# Nanobody mutations at a mixed polar and hydrophobic site on an N-acetyltransferase

This site on a Paracoccaceae N-acetyltransferase posed a problem of mixed chemistry. Its strands and loops placed hydrophobic side chains beside charged and polar groups, which give up water when covered. The binder was a 112-residue nanobody (VHH). All structures and binding outcomes here were computed, not measured.

Target sequence: MGQASGIWLQTARLRLRPLSLGDEAGVLAGLNDPEIASWLATTPYPYPAAHFRDYVATAPEGETFAIHDAEGFVGLIGGGAELGFWIARKAQGRGYAVEAAVGLLHAVFEFYPGPVTSGYFVGNAPSARVLHKLGFAELGQSQKFCRPLGQDMAHVDMILPRAAFLGLHPRAPLPG

Starting nanobody: EVQLVESGGGLVQAGGSLRLSCVASGITIDNNVMAWYRQPPGNERDWVATILRDNTASADSVKGRFTVSRDNAKNTLYLQMNSLEPEDTATYYCWDVRRKIWGQGTLVTVSS

Predicted complex (target, then binder):
């Protein structure tokens, strides 16, 4: 949708902005942090600046968002039918992933009636807690390639039907 | 080019069974998130079932009656539909979730 280029979505503490070149420092810091990168499936490690710039130049509009708080960049969130996210280490433990995802999922479920999928590599307890708070149900384990580690890892597959999400996170009336 | 082609629809009496097929070409489906949707006459498409790697989920309205599966050797997604009811009448569509590709649909009519 052709909104103003600055902010796509605003929550109580966060602004979701289309990913841009201005986010490079934050993205490189996060995706080169092994405590973040080792839990992600598809990103290279080490994560080069050239890969980031190519991604920004070629990514479909409206699919990946930078998450900002009052002090700046704190993470990424993306998805339509598949939800993925990470929060910068210094910003973790503050409820940001849930807050950003609730905002994003309300927007997604306005236009997408089917379930959203997601999941986490076994051992990623913080992501598991976030996904359960959002209403995702576990379907079972599978093997999924983890690009940063270069091998298949056990992964918990999860699904979030629209009705389950809206039941846990009903829409608030829009402010004026 | 990537194509999804559904087949197996038809007329069936209430309480009966059908098995729908969705043959994929131009991609392999063994790691894809694949889904079945249905569109009742005059209505929007509704989610029916999803297969994600080795795991499946179904809408409450079909749970216990419909089963999604795939055969990687045949590059084919299936929907086994049992205990059919007239409200299951719809055009059924195969959907590749990541690539956002629909099949052309196959009509299922359940008579009372």
């Amino acid at each position: 949708m052709g909104q103003a280029s600055g902010i796509w979505l605003q929550t109580a503490r966060l602004r979701l902005r289309p990913l841009s070149l201005g986010d490079e420092a934050g993205v490189l810091a996060g995706l080169n942090d092994p405590e973040i990168a080792s839990w992600l499936a598809t990103t290279p490690y080490p994560y080069p600046a050239a890969h980031f710039r190519d991604y920004v130049a070629t990514a479909p509009e409206g699919e990946t968002f930078a998450i900002h708080d009052a002090e700046g960049f704190v993470g990424l969130i993306g998805g339509g039918a598949e939800l993925g996210f990470w929060i910068a280490r210094k910003a973790q433990g503050r409820g940001y992933a849930v807050e950003a995802a609730v905002g994003l999922l309300h927007a997604v479920f306005e236009f997408y009636p089917g379930p959203v999928t997601s999941g986490y590599f076994v051992g990623n307890a913080p992501s598991a807690r976030v996904l359960h708070k959002l209403g995702f149900a576990e379907l079972g384990q599978s093997q999924k390639f983890c690009r940063p580690l270069g091998q298949d890892m056990a992964h918990v597959d999860m699904i979030l039907p629209r009705a389950a999400f809206l039941g846990l996170h009903p829409r608030a009336p829009l402010p004026g | 080019e990537v194509q999804l082609v559904e087949s197996g629809g038809g007329l069936v009496q209430a309480g009966g069974s059908l098995r729908l097929s969705c043959v994929a070409s131009g991609i392999t489906i063994d790691n894809n998130v694949m889904a079945w949707y249905r569109q009742p006459p005059g209505n929007e498409r509704d989610w029916v079932a999803t297969i994600l790697r080795d795991n499946t989920a179904s809408a409450d309205s079909v749970k216990g009656r419909f089963t999604v599966s795939r055969d990687n050797a045949k590059n084919t997604l299936y929907l086994q539909m049992n205990s059919l009811e007239p409200e299951d009448t719809a055009t059924y569509y195969c959907w590749d979730v990541r690539r956002k590709i629909w099949g052309q649909g196959t009509l299922v009519t359940v008579s009372s």

Numbering is sequential along each chain rather than by an antibody scheme. All mutations were in the binder, and target residues are labelled as such.

## 1. V33R + N55Y

V33 in CDR1 grazed target E82 and T117. N55 in CDR2 lay against target L139 and G140, hydrogen-bonding to the G140 backbone and to D157. Predicted binding weakened greatly relative to the starting design.

The variant could not be placed reliably on the target. Tyrosine may have disrupted the asparagine's hydrogen bonds, but the effect of the arginine could not be separated out.

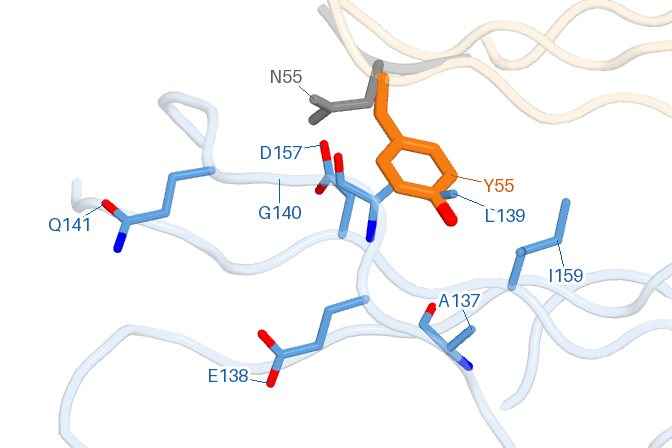
N55Y laid onto the earlier design's pose near target L139, G140 and D157, with the old side chain gray, the new one orange and target residues blue. In every panel, a dashed line is a polar contact in that particular model; the text goes by what most predictions agree on, which may be fewer bonds.

## 2. R53S

R53 in CDR2 formed a salt bridge with target D157, hydrogen-bonded to S142 and H155, and lay beside K144 despite their like charges. With R53S, the binder was expected to bind far less avidly than the starting design.

Serine only brushed target S142 and D157, and binder Y37 lost its hydrogen bond to target Y112. The short, neutral side chain probably could not replace arginine's polar network.

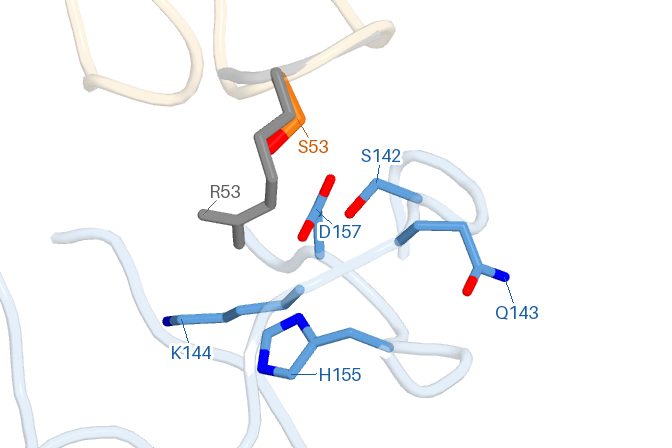
R53S with target S142, K144, H155 and D157.

## 3. A57K

A57 in CDR2 rested against target L139 and I159. In the prediction, A57K seemed to hurt binding severely.

No dependable pose emerged. A long, charged side chain probably suited this hydrophobic patch poorly.

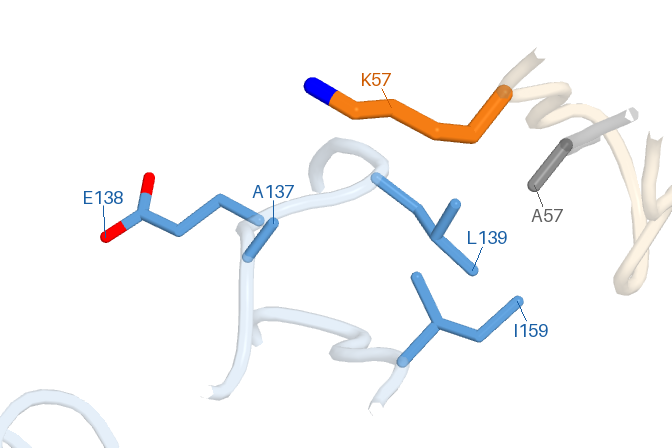
A57K with target L139 and I159.

## 4. L52T + V97A

L52 in CDR2 lay against target T117 and D157, while V97 in CDR3 met target A81. With both mutations in place, the modelled binder appeared to fall far short of the starting design.

Its position on the target was uncertain. Both mutations removed hydrophobic surface, so either could have loosened the fit.

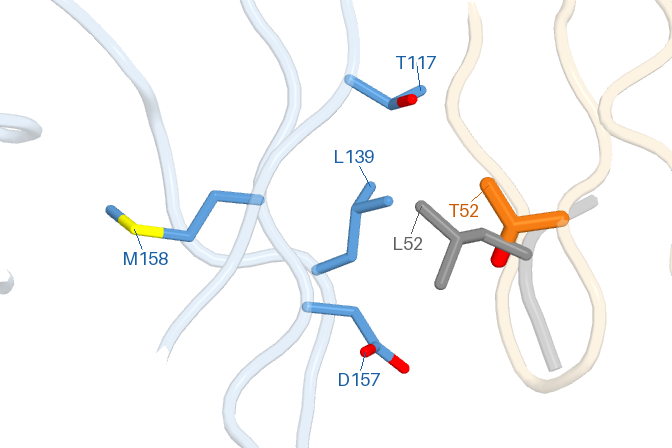
L52T with target T117, L139 and D157.

## 5. R53W

Tryptophan replaced the arginine that bonded to target S142, H155 and D157. This variant was predicted to leave the binder much less able to bind.

The ring kept contact with target S142 and K144, but arginine's salt bridge and hydrogen bonds disappeared, as did the bond from binder N55 to the target G140 backbone. Taken with R53S, this suggested that the position needed arginine's charge and donor groups, which bulk could not replace.

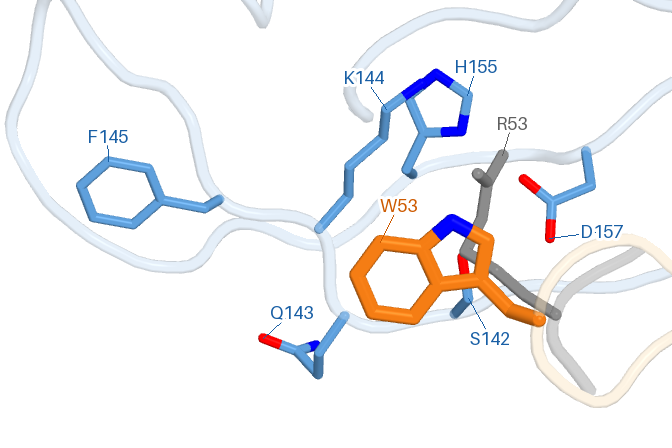
R53W with target S142, K144, H155 and D157.

## 6. L52K + R53W + W95A

L52 and R53 both contacted target D157, while W95 in CDR3 lightly touched target Y112. Computed binding was far weaker than for the starting design.

No trustworthy pose was found. R53W had been damaging alone, so this variant revealed little about the other mutations.

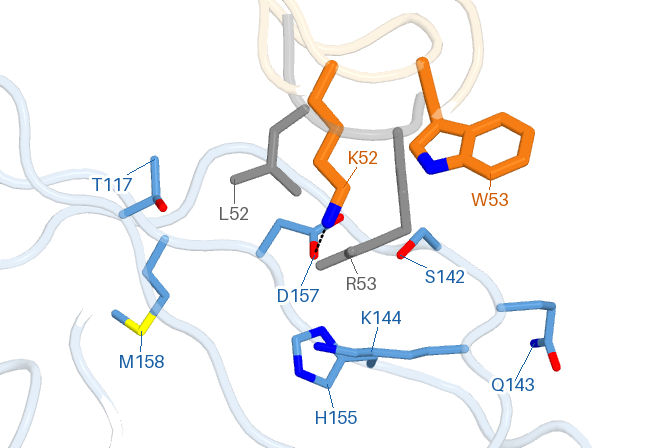
R53W and L52K with target T117, S142, H155 and D157.

## 7. V97I

Isoleucine added a carbon to the valine that met target A81. The binder with V97I was expected to bind less avidly than the starting design.

I97 still met target A81 and gained no new partner. The contacts did not explain the decline.

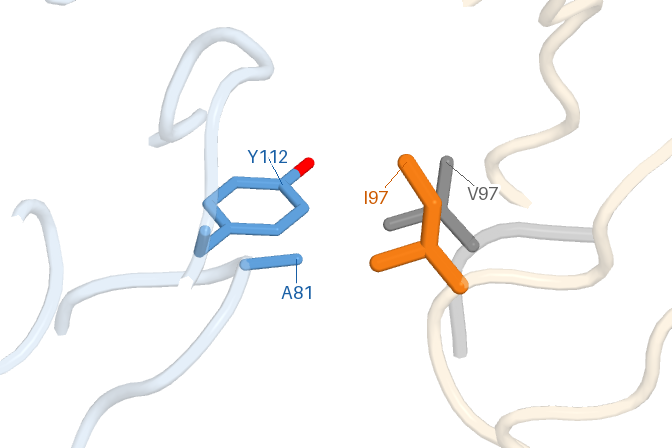
V97I with target A81 and Y112.

## 8. L52K + W95F

Lysine replaced the leucine beside target T117 and D157, and phenylalanine replaced the tryptophan skimming target Y112. In the model, this pair seemed to hurt binding badly.

The complex had no reliable arrangement. Lysine might have paired with target D157, but the cost of burying its charge may have been too high. W95F could also have contributed.

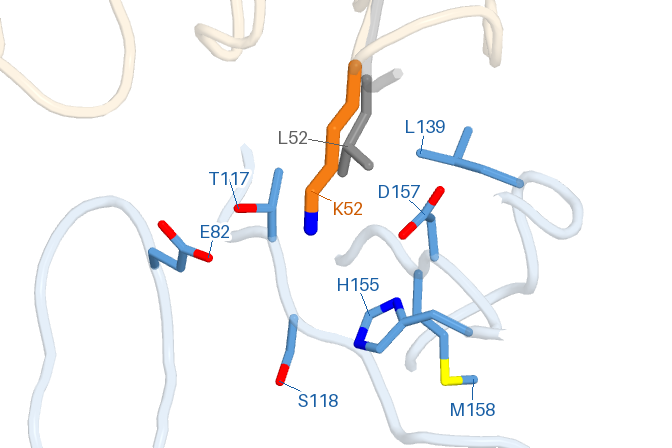
L52K with target E82, T117 and D157.

## 9. L52N

Asparagine, similar in size but polar, replaced the leucine against target T117 and D157. With L52N in place, the binder was predicted to underperform the starting design by a wide margin.

No convincing pose remained. This single mutation suggested that position 52 needed hydrophobic character despite its polar neighbours, consistent with the threonine and lysine variants.

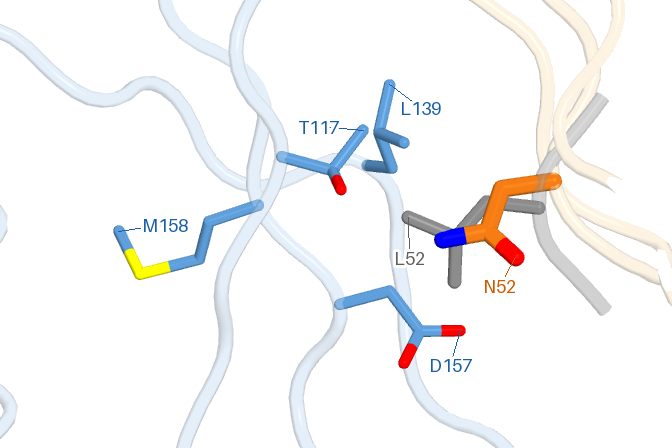
L52N with target T117, L139 and D157.

## 10. N55W

N55, which hydrogen-bonded to target D157 and the G140 backbone, became tryptophan. The modelled variant was judged far less able to bind than the starting design.

Its placement was unresolved. Like tyrosine, the large ring probably could not reproduce the bonding of a compact amide at the target's strand.

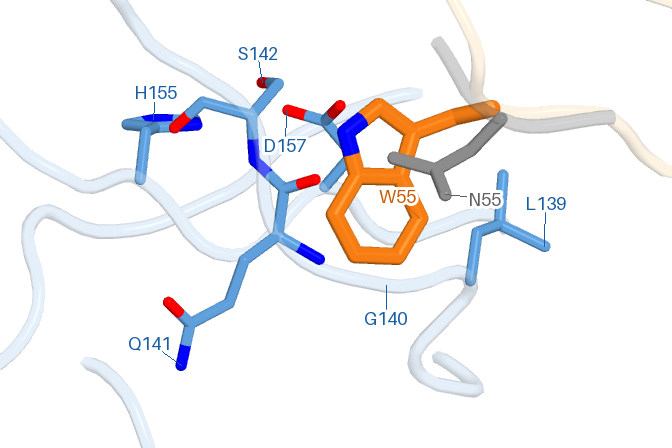
N55W laid onto the earlier design's pose near target L139, G140, Q141 and D157.

## 11. D30S + N31D + V33T

All three mutations fell in CDR1. D30 and N31 had no persistent target contact, and V33 grazed target E82 and T117. Predicted binding improved relative to the starting design, making this the best design so far.

S30 and D31 also made no lasting contact, and T33 kept the same light touch, so contacts at these positions did not explain the gain. A hydroxyl near target E82 or an altered loop shape may have helped, but no mutation could be credited individually. All three were carried forward.

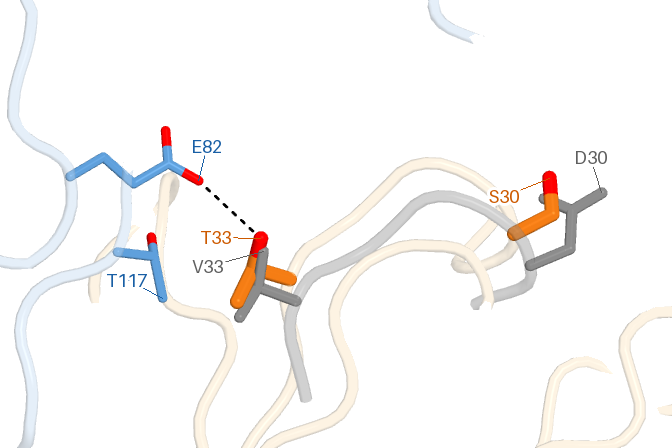
V33T and D30S with target E82 and T117.

## 12. L52I + N55E

L52 lay against target T117 and D157. N55 by now hydrogen-bonded to the target Q141 backbone as well as to D157 and the G140 backbone. This variant was expected to bind far less avidly than the best design so far.

I52 kept leucine's contacts. E55 stayed against target L139 and G140 but lost the hydrogen bonds. Glutamate was the likelier cause, since it lacks the amide's donor group and brought negative charge near target D157.

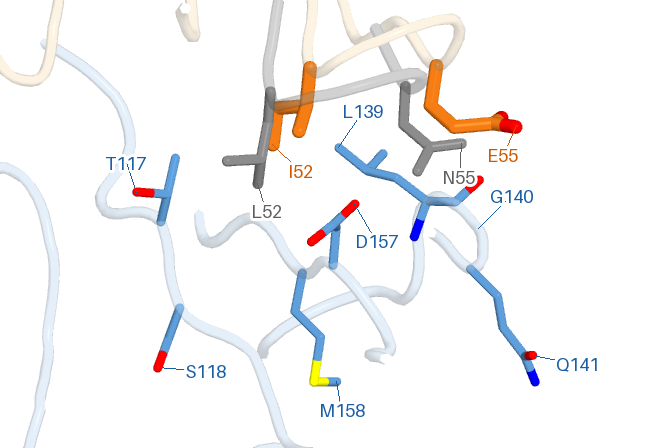
N55E and L52I with target T117, G140, Q141 and D157.

## 13. V97Q

Glutamine replaced the valine that met target A81. In the prediction, V97Q seemed to help binding, and it was added to the best design so far.

Q97 kept the contact with target A81 and gained a hydrogen bond to target T117. Its amide probably reached a partner that valine, alanine and isoleucine side chains could not bond with.

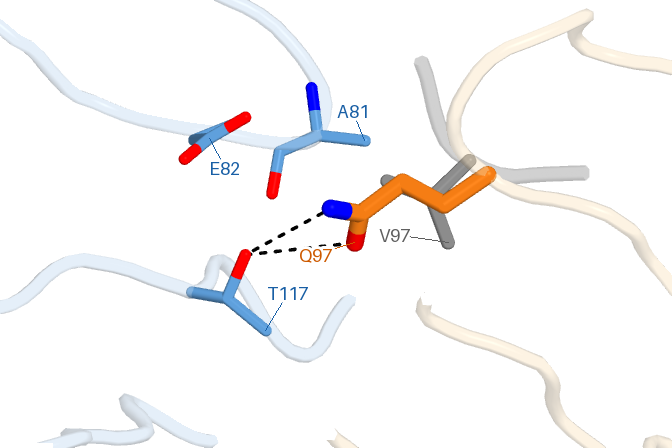
V97Q with target A81, E82 and T117.

## 14. L52I + D54V

L52 contacted target T117 and D157, while D54 in CDR2 only skimmed target S142. With this pair in place, the modelled binder appeared to outbind the best design so far, and both mutations were kept.

I52 extended its contacts to target L139, and V54 settled against target S142. Closer packing or removal of an acid could have helped, though neither mutation was tried alone. That isoleucine was tolerated here pointed further to N55E as the problem in variant 12.

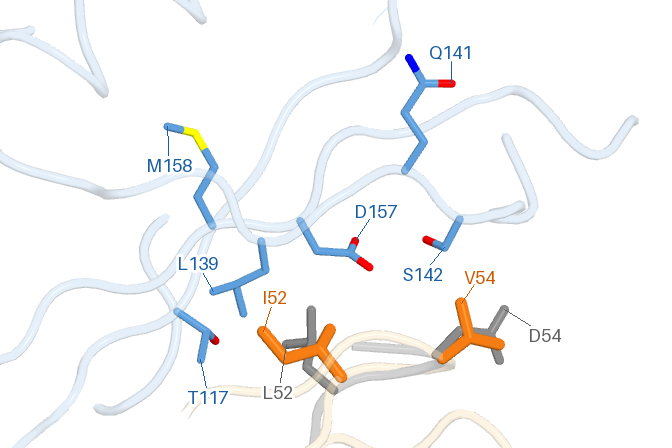
L52I and D54V with target T117, L139, S142 and D157.

## 15. I52R + A57E

I52 lay against target T117, L139 and D157, and A57 against target L139 and I159. This variant was predicted to be much less able to bind than the best design so far.

No credible pose was obtained. Both mutations put charge against the hydrophobic patch, echoing L52N and A57K, and either could have been responsible.

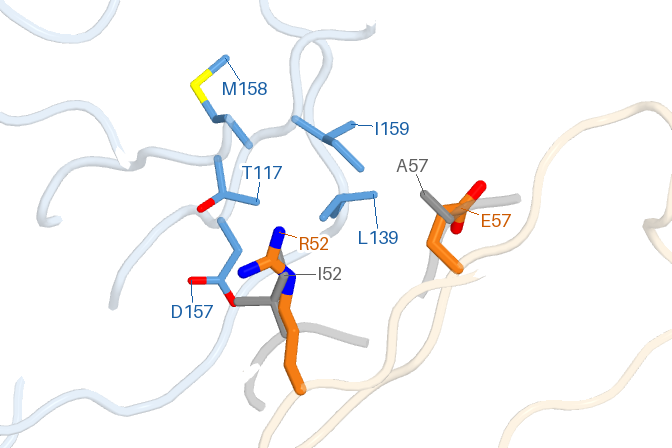
I52R and A57E with target T117, L139, D157 and I159.

## The resulting design

Variant 14 was the best overall, carrying D30S + N31D + V33T + L52I + D54V + V97Q. It had a confidently modelled interface and was predicted to bind far better than the starting design.

Final nanobody: EVQLVESGGGLVQAGGSLRLSCVASGITISDNTMAWYRQPPGNERDWVATIIRVNTASADSVKGRFTVSRDNAKNTLYLQMNSLEPEDTATYYCWDQRRKIWGQGTLVTVSS

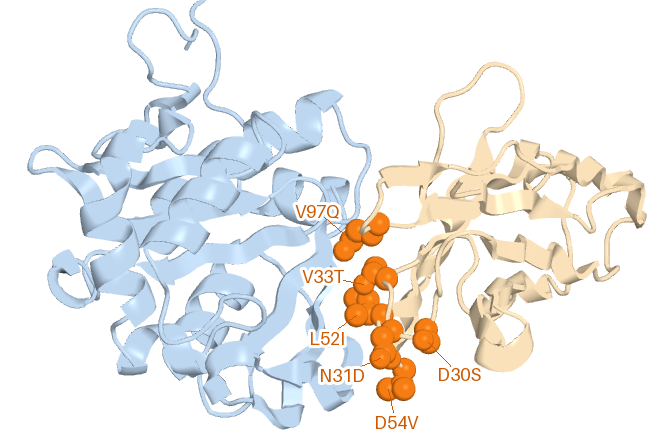
The final complex, with the target pale blue, the binder pale orange and side chains that differ from the start as orange spheres.

## What this target wants

The predictions favored a CDR2 that matched the target's strands closely: a branched hydrophobic residue at binder position 52, arginine at 53 for target S142, H155 and D157, asparagine at 55 for the target backbone and D157, and alanine at 57 against target L139 and I159. They also favored glutamine at 97 to reach target T117. Valine at 54 and the CDR1 mutations were supported only in combination.

Unmutated binder residues completed the interface: Y37 met target Y112 and G114, W47 and T50 covered target I159, and K100 paired with target E63. The starting salt bridge between binder R98 and target E82 was absent from the final model.

The predictions favored avoiding polar or charged residues at 52, charge at 57, aromatic or acidic residues at 55, isoleucine at 97, and the loss of arginine at 53.